The target is a bulb-type lectin domain-containing protein from a Cytophagales bacterium.

Target sequence (possibly one domain): MVKINANGEKVWDKTFGGIIKNLLNSMIATSDGGFLLGGSSDSPISGNKTAGKYGSYDYWVVKINANGEKVWDKAFGGSDGDFLSSMIATSDGGFLLGGYSFSPISGNKTATNYGDSDYWVVKIK

Starting minibinder: SVEIVDLRFDNLTPEQREFMVMMIEQMIERLSSLLDKKKKSGSVSSSLESAVEEVLKDARKFEDDYKKGEADAREGQELMRKMNRLMAKLMQ

A model of the two together, with the target as the first chain:
């Protein structure tokens, strides 16, 4: 991730991920001047990823401050693939994460699928 | 705290409704993009292509109706699941 000022000059650059595939595909600004990065990760704890892995790809989100420093990261998923597609910040200071999941109830996933896969939403407060 | 929520298009707060609309829009875009990619490589049958195009049309109509508060929540759930299944078939 690279931050650029209004003149197109680099302010900082940062790399986020573990030792295996990481698909950070979404970013939203947060009210504290920072960002939430989101996507899916197949990485165990490694690099700057401190959230554990529950299966293959899990939802993975990284909160960073305005200087690009990691504040925290979290993973959500079950025993199979879980792929984040959408995020928003909510008015209560939390977040909604949405995507689709091939996982049964397992890991930290508690929502059942009505098929082999289903959409799956996580609320962070 | 973390709460894992099973959103089913009913009893949603305004923020949750807005989020569900955004998810539908992104699913439409992803499915449409994947279909275009598979058509270019010749990796999709005419029947699968037609099925995907039909569900995309239905999903865009549902999205418009849902934004107006005129849509059936069960229809939204069925469309999201159908788009998911077709996406999986295209990935094969």
């Amino acid at each position: 991730m690279v931050k650029i000022n209004a003149n197109g000059e680099k302010v900082w650059d940062k790399t986020f991920g573990g030792i295996i595939k990481n698909l950070l595909n979404s970013m939203i600004a947060t009210s504290d001047g920072g960002f939430l990065l989101g996507g899916s990760s197949d990485s165990p704890i490694s690099g700057n990823k401190t959230a554990g892995k529950y299966g293959s790809y899990d939802y993975w989100v990284v909160k960073i401050n305005a200087n690009g420093e990691k504040v925290w990261d979290k993973a959500f998923g079950g025993s199979d693939g879980d792929f984040l597609s959408s995020m928003i910040a909510t008015s209560d200071g939390g977040f909604l994460l949405g995507g689709y999941s091939f996982s049964p109830i397992s890991g930290n996933k508690t929502a059942t699928n009505y098929g082999d896969s289903d959409y799956w939403v996580v609320k962070i407060k | 705290s973390v709460e894992i929520v099973d959103l089913r298009f009913d009893n949603l707060t305004p923020e949750q409704r807005e989020f569900m609309v955004m998810m539908i829009e992104q699913m439409i875009e992803r499915l449409s993009s994947l279909l275009d990619k598979k058509k270019k490589s010749g990796s999709v049958s005419s029947s699968l292509e037609s099925a995907v195009e039909e569900v995309l049309k239905d999903a865009r109509k549902f999205e418009d109706d849902y934004k107006k508060g005129e849509a059936d929540a069960r229809e939204g759930q069925e469309l999201m699941r159908k788009m998911n299944r077709l996406m999986a078939k295209l990935m094969q």

Nothing here has been tested at the bench: all structures and effects on binding are computed predictions.

Problem: The binder's Ser1 makes a backbone hydrogen bond with target Lys125, while its Arg81 lies against target Tyr114 and forms a salt bridge with Asp118. What does S1L/R81Y do?

Solution: The pair is predicted to be deleterious, so the starting design remains the reference. No reliable binding pose emerges. Tyrosine cannot supply the salt bridge, a possible cause, though neither mutation is tested alone.

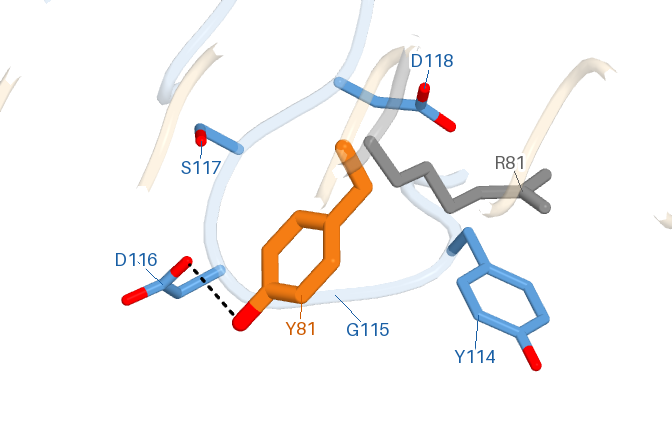
R81Y beside target Tyr114, Ser117 and Asp118, with the old side chain gray, the new one orange and target residues blue. Each close-up shows one of several predicted models, with close polar atoms joined by dashes; the discussion ignores those that don't recur across predictions.

Problem: Binder Leu7 touches target Val121 and hydrogen-bonds to Tyr119 through the backbone; binder Phe9 only grazes Tyr119. How does L7K/F9Y fare?

Solution: This variant is expected to be a far weaker binder and is dropped. Its placement on the target is uncertain. A charged lysine may suit the nonpolar Val121 poorly.

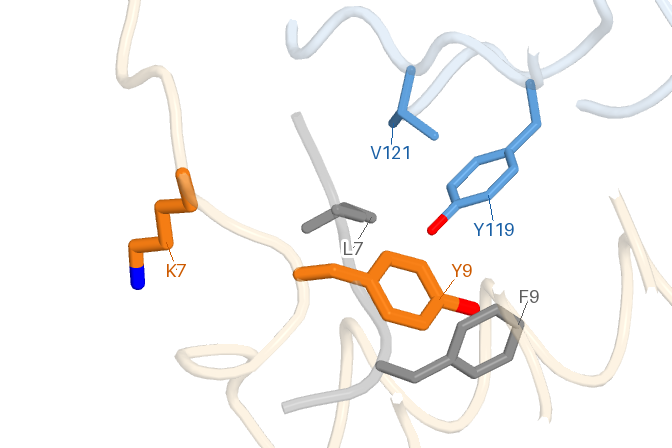
L7K/F9Y laid onto the reference pose, near target Tyr119 and Val121.

Problem: Binder Ser1 bonds to the backbone of target Lys125, and Gln26, on the binder's first helix, hydrogen-bonds to target Ser86. What follows from S1D/Q26M?

Solution: The change is predicted to be very harmful, leaving no trustworthy pose, and is discarded. Methionine cannot reproduce glutamine's hydrogen bonding, but the new aspartate could also be responsible.

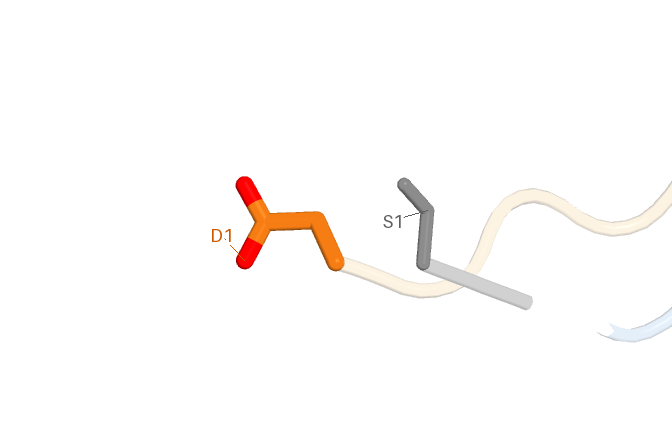
S1D laid onto the reference pose, with no target residue close enough to draw.

Problem: Glu15, in the binder's first helix, rests against target Thr90 and Ser91 and hydrogen-bonds to both the side chain and backbone of Ser91. What is the effect of E15N?

Solution: The modelled interface deteriorates sharply, and Glu15 stays. The variant finds no convincing pose. Shorter and uncharged, asparagine probably cannot make the same bonds to Ser91.

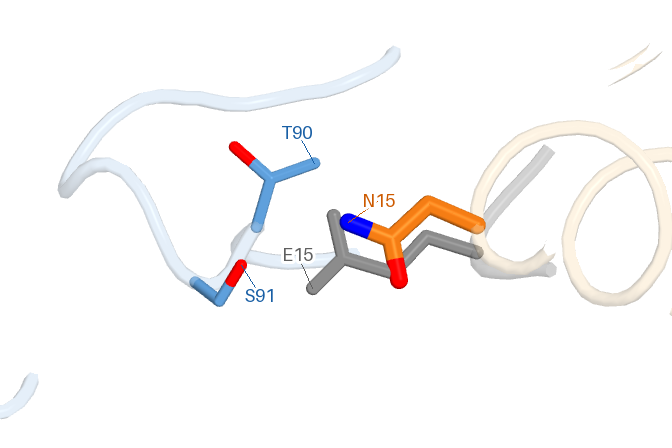
E15N laid onto the reference pose, beside target Thr90 and Ser91.

Problem: What about E15R, which puts a long, positive side chain at that same contact with target Thr90 and Ser91?

Solution: It is predicted to be strongly deleterious and is rejected, again without a dependable pose. Arginine has reach, but it donates hydrogen bonds where glutamate accepts them, so this site seems to need more than length.

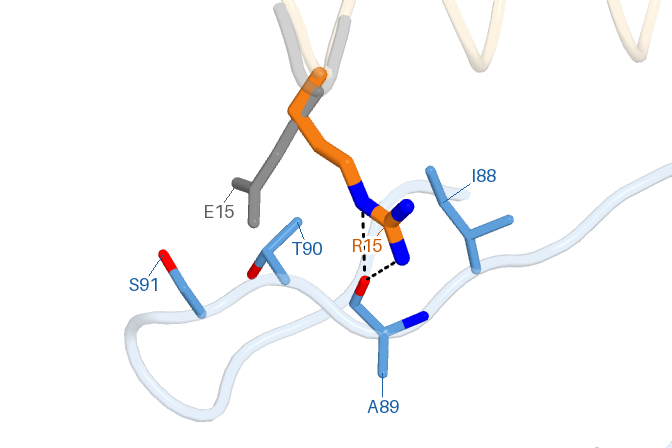
E15R near target Ile88, Thr90 and Ser91.

Problem: Binder Val2 touches target Phe76. Phe19, on the binder's first helix, sits in a largely nonpolar patch of target Ser86, Met87, Ile88, Leu96, Leu97, Gly98 and Val121. How does V2Y/F19Y compare?

Solution: A much weaker binder is expected, and the reference stands. The complex cannot be modelled with confidence. Burying a hydroxyl in that patch may be costly, although Tyr2 could contribute.

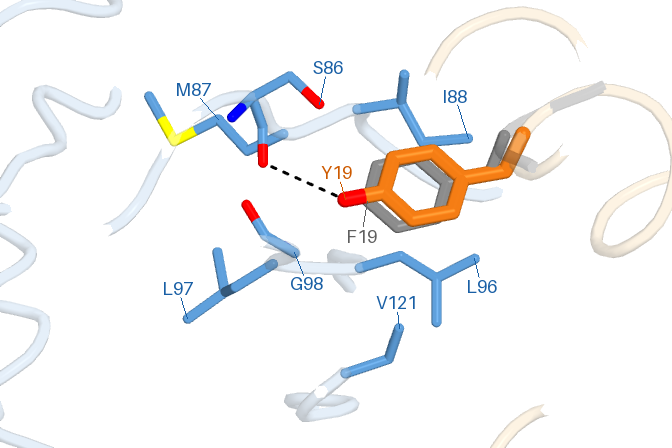
F19Y among target Ser86, Ile88, Leu96, Gly98 and Val121.

Problem: Binder Val2 contacts target Phe76, and Ile4, on the binder's short strand, contacts target Trp120 and Val122. What happens with V2F/I4E?

Solution: The pair is predicted to be beneficial and becomes the reference. Phe2 reaches target Phe76, Asn108 and Val122. Glu4 hydrogen-bonds to the target's Thr110 and Trp120 side chains and to its backbone at Thr110 and Ala111. Binder Gln77 gains a bond to the backbone of target Tyr119, while binder Leu7 loses its bond to that residue. Broader packing and newly satisfied polar groups may both help.

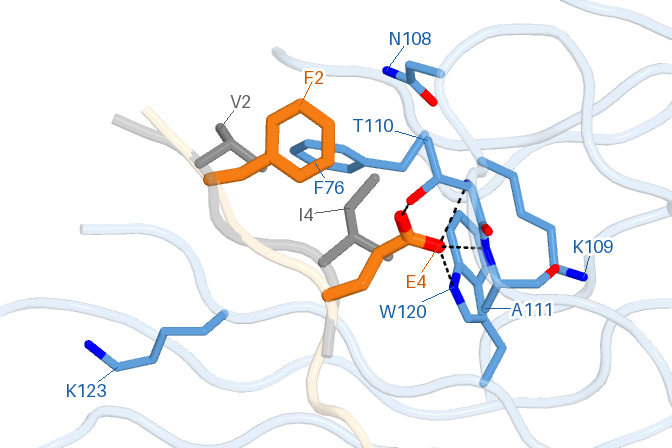
V2F/I4E with target Phe76, Asn108, Thr110, Ala111 and Trp120.

Problem: Ile24 and Arg30, in the binder's first helix, have no consistent contact with the target. Does I24D/R30Q matter?

Solution: The modelled interface improves, and both mutations are kept. Asp24 merely brushes target Tyr119, and Gln30 target Tyr100. Binder Met27 now meets Tyr119 and binder Met80 meets Asp118, though the hydrogen bonds from binder Ser1 and Gln26 disappear. The new residues touch too little to explain the gain; the helix may settle differently.

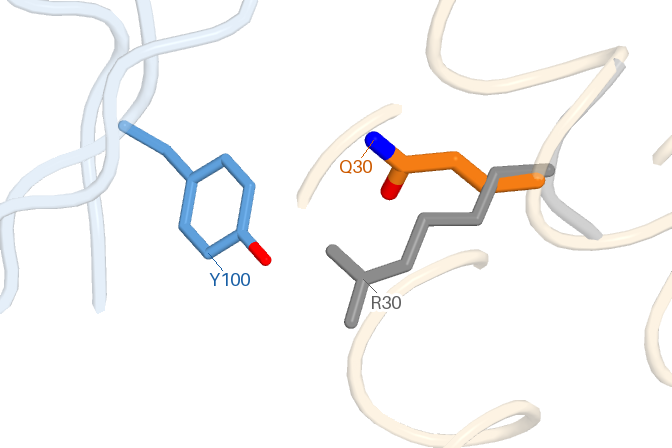
R30Q near target Tyr100, with the old binder laid onto the new pose.

Problem: Met80, in the binder's third helix, lies against target Tyr100, Ser117, Asp118 and Tyr119. What does M80L bring?

Solution: The mutation is predicted to be helpful and is carried forward. Leu80 keeps all these neighbours except Ser117. A less flexible hydrophobic side chain may fit the two tyrosines at a lower cost in ordering.

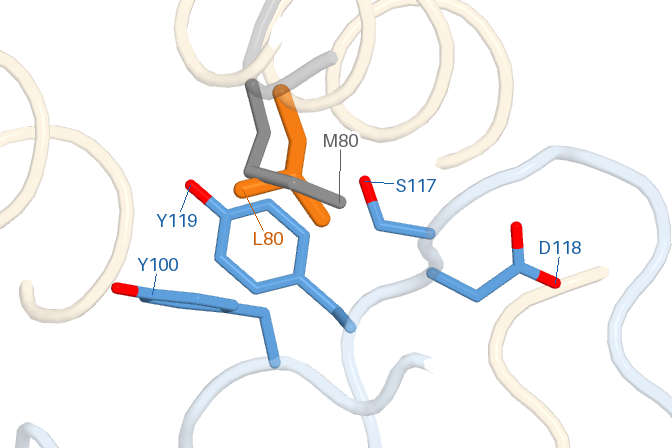
M80L beside target Tyr100, Ser117, Asp118 and Tyr119.

Problem: Arg8, in the loop after the binder's strand, both leans on and hydrogen-bonds to target Tyr114. How does R8F fare?

Solution: It is expected to bind far more weakly, so Arg8 stays. Phe8 leaves Tyr114 for target Tyr119, while binder Met20, Met27 and Gln77 lose interactions with Tyr119. The ring appears to give up one anchor and disturb another.

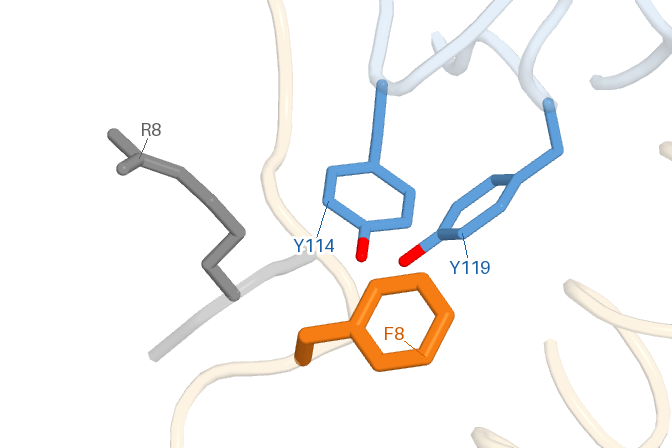
R8F with target Tyr114 and Tyr119.

Problem: Met22, on the binder's first helix, rests on target Ile88. What is the result of M22H?

Solution: The modelled interface deteriorates badly, and the variant is set aside. His22 still touches Ile88, but binder Leu7, Met20 and Met23 lose contact with target Tyr119. A rigid, polar ring may sit awkwardly on isoleucine and shift the helix.

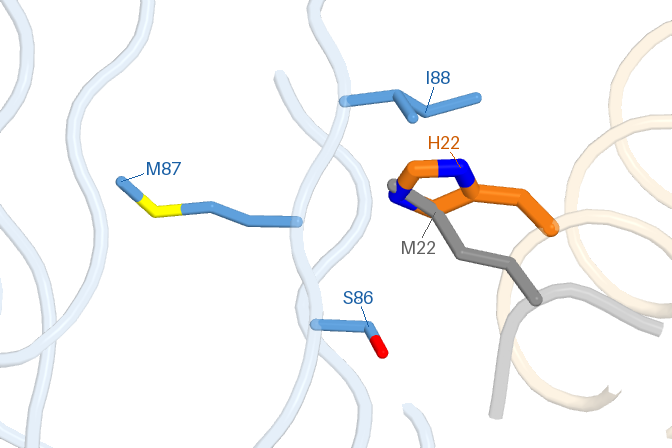
M22H next to target Ser86, Met87 and Ile88.

Problem: Binder Phe19 occupies the patch around target Ile88, Leu96, Gly98 and Val121. What does F19I do there?

Solution: A stronger binder is expected, and this becomes the reference. Ile19 retains target Ser86, Leu96, Leu97, Gly98 and Val121 but releases Met87 and Ile88. Binder Glu15 and Glu18 now reach Ile88, and binder Met23 reaches target Gly99. A smaller nonpolar side chain plausibly lets the helix nestle closer.

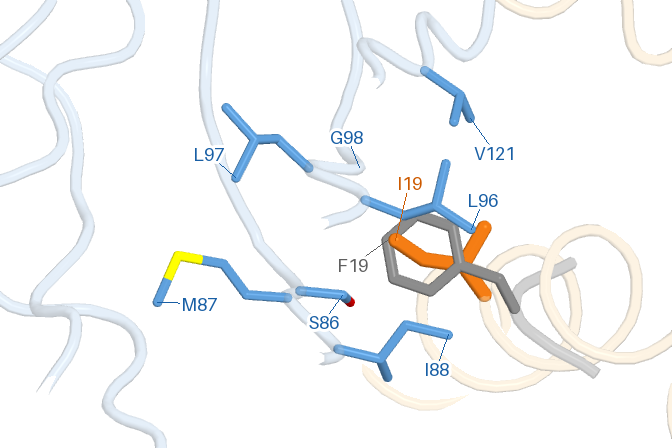
F19I among target Ser86, Ile88, Leu96, Leu97, Gly98 and Val121.

Problem: Asn84, in the binder's third helix, touches target Tyr100 and Phe102 and hydrogen-bonds to Ser117. Where does N84I leave the design?

Solution: The mutation is predicted to be neutral and is not adopted. Ile84 keeps both aromatic contacts, but the Ser117 bond goes, as does the salt bridge from binder Arg85 to target Asp116. Nonpolar packing may offset those losses.

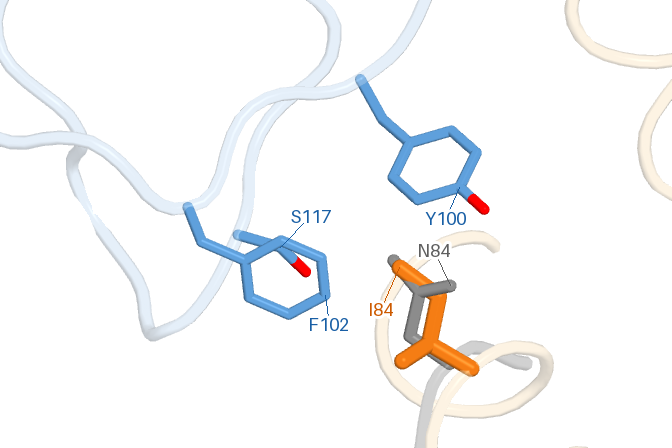
N84I beside target Tyr100, Phe102 and Ser117.

Problem: Glu18, on the binder's first helix, lies against target Ile88. What comes of E18Q?

Solution: It is predicted to be harmless, with no clear gain, so the reference is unchanged. Gln18 makes the same contact, suggesting that the charge matters little here.

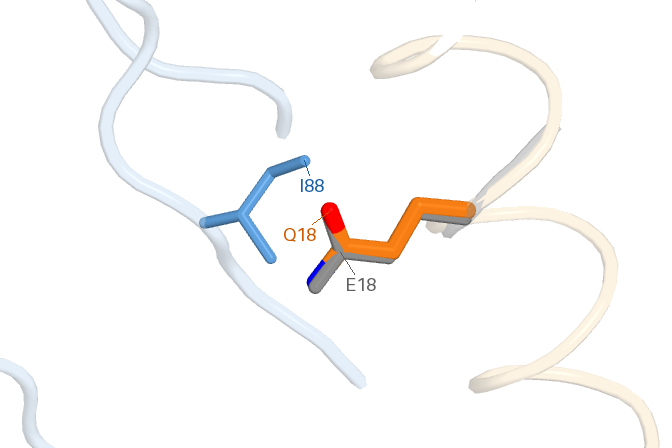
E18Q next to target Ile88.

Problem: Asp6, in a binder loop, has no lasting target contact, while Met27, on the first helix, touches target Tyr100 and Tyr119. How does D6P/M27R perform?

Solution: The pair is predicted to be highly deleterious and is dropped. Arg27 hydrogen-bonds to Tyr100 but leaves Tyr119, Pro6 makes no steady contact, and binder Arg8 loses its bond to target Tyr114. Proline may distort the loop, or a charge may fit poorly between the rings.

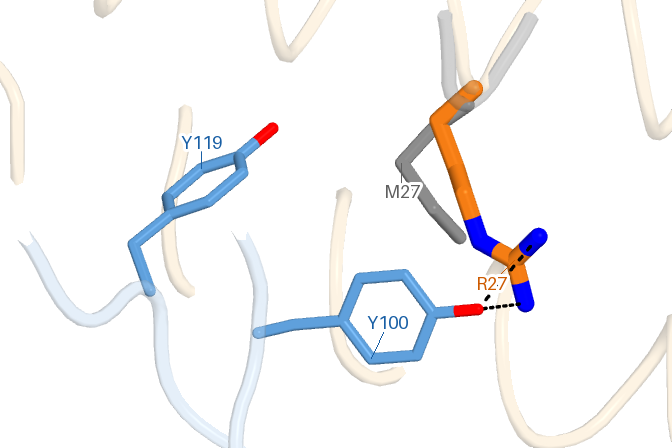
M27R with target Tyr100 and Tyr119.

Problem: Binder Glu18 contacts target Ile88, and Met87, in the binder's third helix, skims target Tyr100. What does E18Q/M87F change?

Solution: The predicted effect is neutral, and the reference holds. Gln18 stays on Ile88, while Phe87 finds no regular partner. Since E18Q alone is also neutral, binder position 87 seems peripheral.

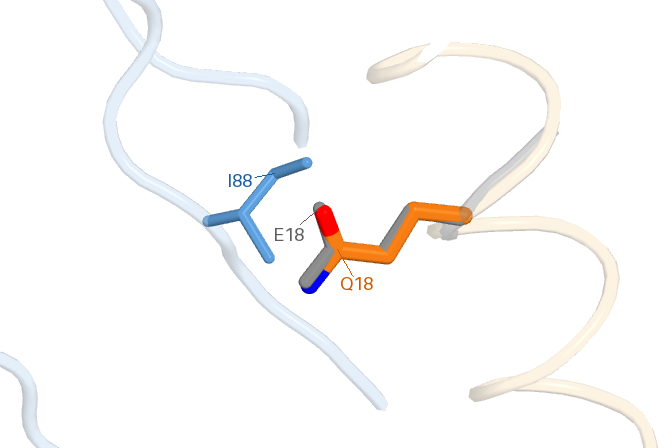
E18Q beside target Ile88.

Problem: Binder Asp24 lightly touches target Tyr119, and binder Gln30 grazes target Ser85 and Tyr100. What is the outcome of D24M/Q30R?

Solution: This variant is expected to be a weaker binder and is not kept. Arg30 hydrogen-bonds to Tyr100, but Met24 has no stable contact, and binder Met27 and Gln77 lose interactions with Tyr119. As with I24D/R30Q, these peripheral positions may act through their neighbours.

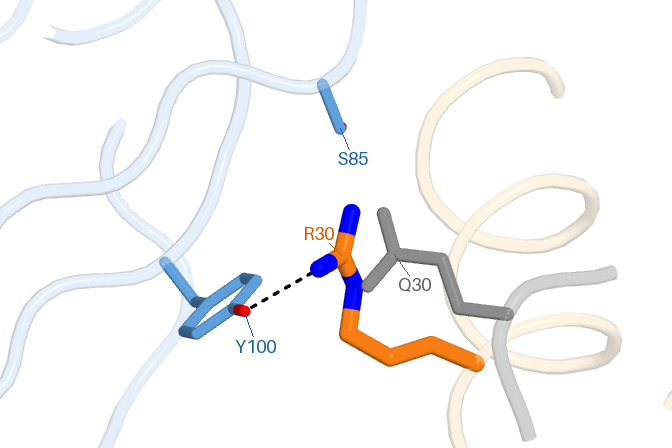
Q30R near target Ser85 and Tyr100.

Problem: Glu3, on the binder's strand, pairs backbone to backbone with target Lys123, and binder Leu7 touches target Val121. What does E3S/L7Y do?

Solution: The change is predicted to be harmful and is rejected. Ser3 preserves the backbone bond. Tyr7 leaves Val121 for target Asp118 and Tyr119, hydrogen-bonding to Asp118. Binder Gln77 switches its bond from Tyr119 to Asp118, and binder Met27 loses Tyr119. The larger ring may crowd this region, though its effect is not isolated.

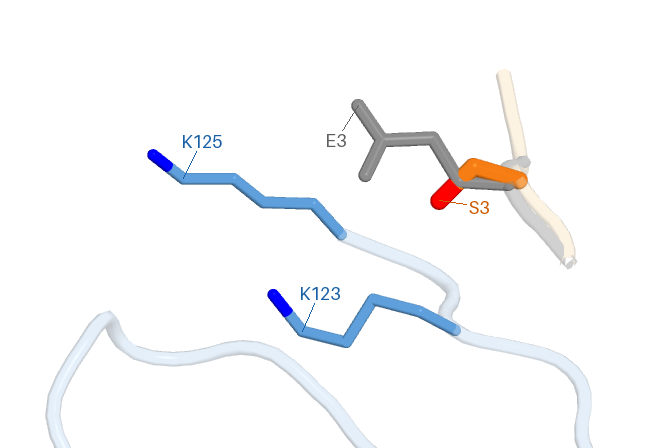
E3S beside target Lys123 and Lys125.

Problem: Binder Glu15 contacts target Ile88 and Thr90 and bonds to Ser91. Gln77, in the third helix, rests on target Tyr119 and bonds to its backbone. How does E15V/Q77Y fare?

Solution: The modelled interface deteriorates severely, and the reference is retained. Val15 touches target Ile88, Thr90 and Leu96 but cannot bond to Ser91, and Tyr77 only brushes target Asp118. Binder Ile19 also loses target Gly98 and Val121. Giving up polar anchors on both helices is a likely cause.

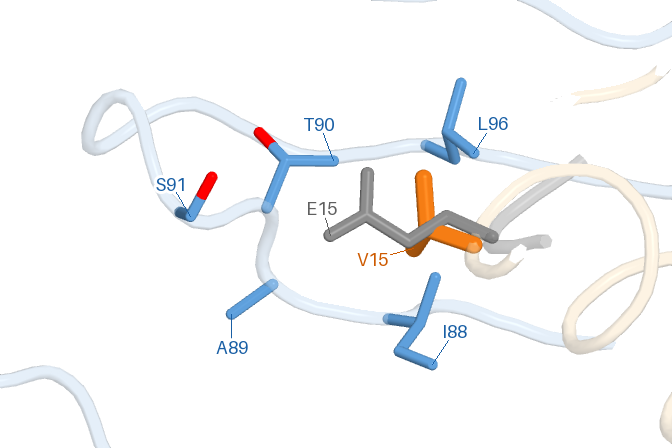
E15V near target Ile88, Thr90, Ser91 and Leu96.

The best design carries V2F/I4E/F19I/I24D/R30Q/M80L. It is expected to be a far stronger binder than the start, and its interface is modelled with confidence.

Final sequence: SFEEVDLRFDNLTPEQREIMVMMDEQMIEQLSSLLDKKKKSGSVSSSLESAVEEVLKDARKFEDDYKKGEADAREGQELLRKMNRLMAKLMQ

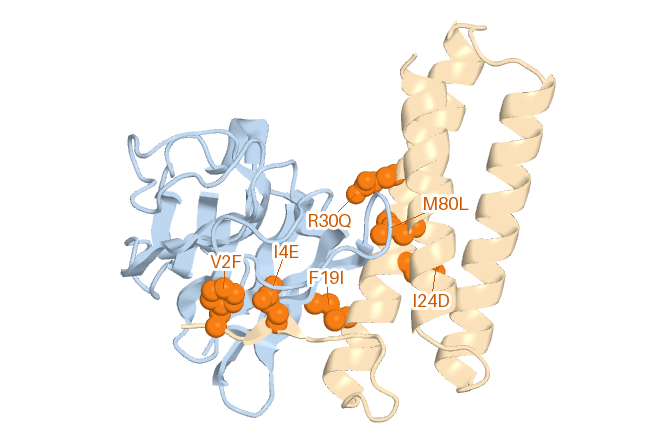
The final complex, with the target pale blue, the binder pale orange and side chains that differ from the start as orange spheres.

The predictions favor a binder whose strand pairs with target Val121 and Lys123 through the backbones of binder residues 5 and 3. Alongside, they favor the combination of phenylalanine at 2, against target Phe76, and glutamate at 4, bonding to target Thr110, Ala111 and Trp120.

On the helices, they favor aliphatic side chains: Ile19 over target Leu96, Gly98 and Val121, Met22 on target Ile88, and Leu80 against target Tyr100 and Tyr119, with binder Met20, Met23 and Met27 also covering Tyr119. The main polar anchors are binder Glu15 to target Ser91 and binder Arg8 to target Tyr114, supported by Gln77 to the target's Tyr119 backbone and Arg81 to target Asp118. The binder's Asp24 and Gln30 are favored as a pair despite scant contact, while its positions 18, 84 and 87 tolerate the substitutions tried.

The predictions argue against replacing binder Glu15, against phenylalanine at 8 and against histidine at 22. Less certainly, they disfavor lysine or tyrosine at 7, tyrosine at 19 and arginine at 27, each seen only with a second mutation. Above all, they disfavor loosening the hold on target Tyr119, a loss that recurs among the variants predicted to be weaker, even those that gain a hydrogen bond elsewhere.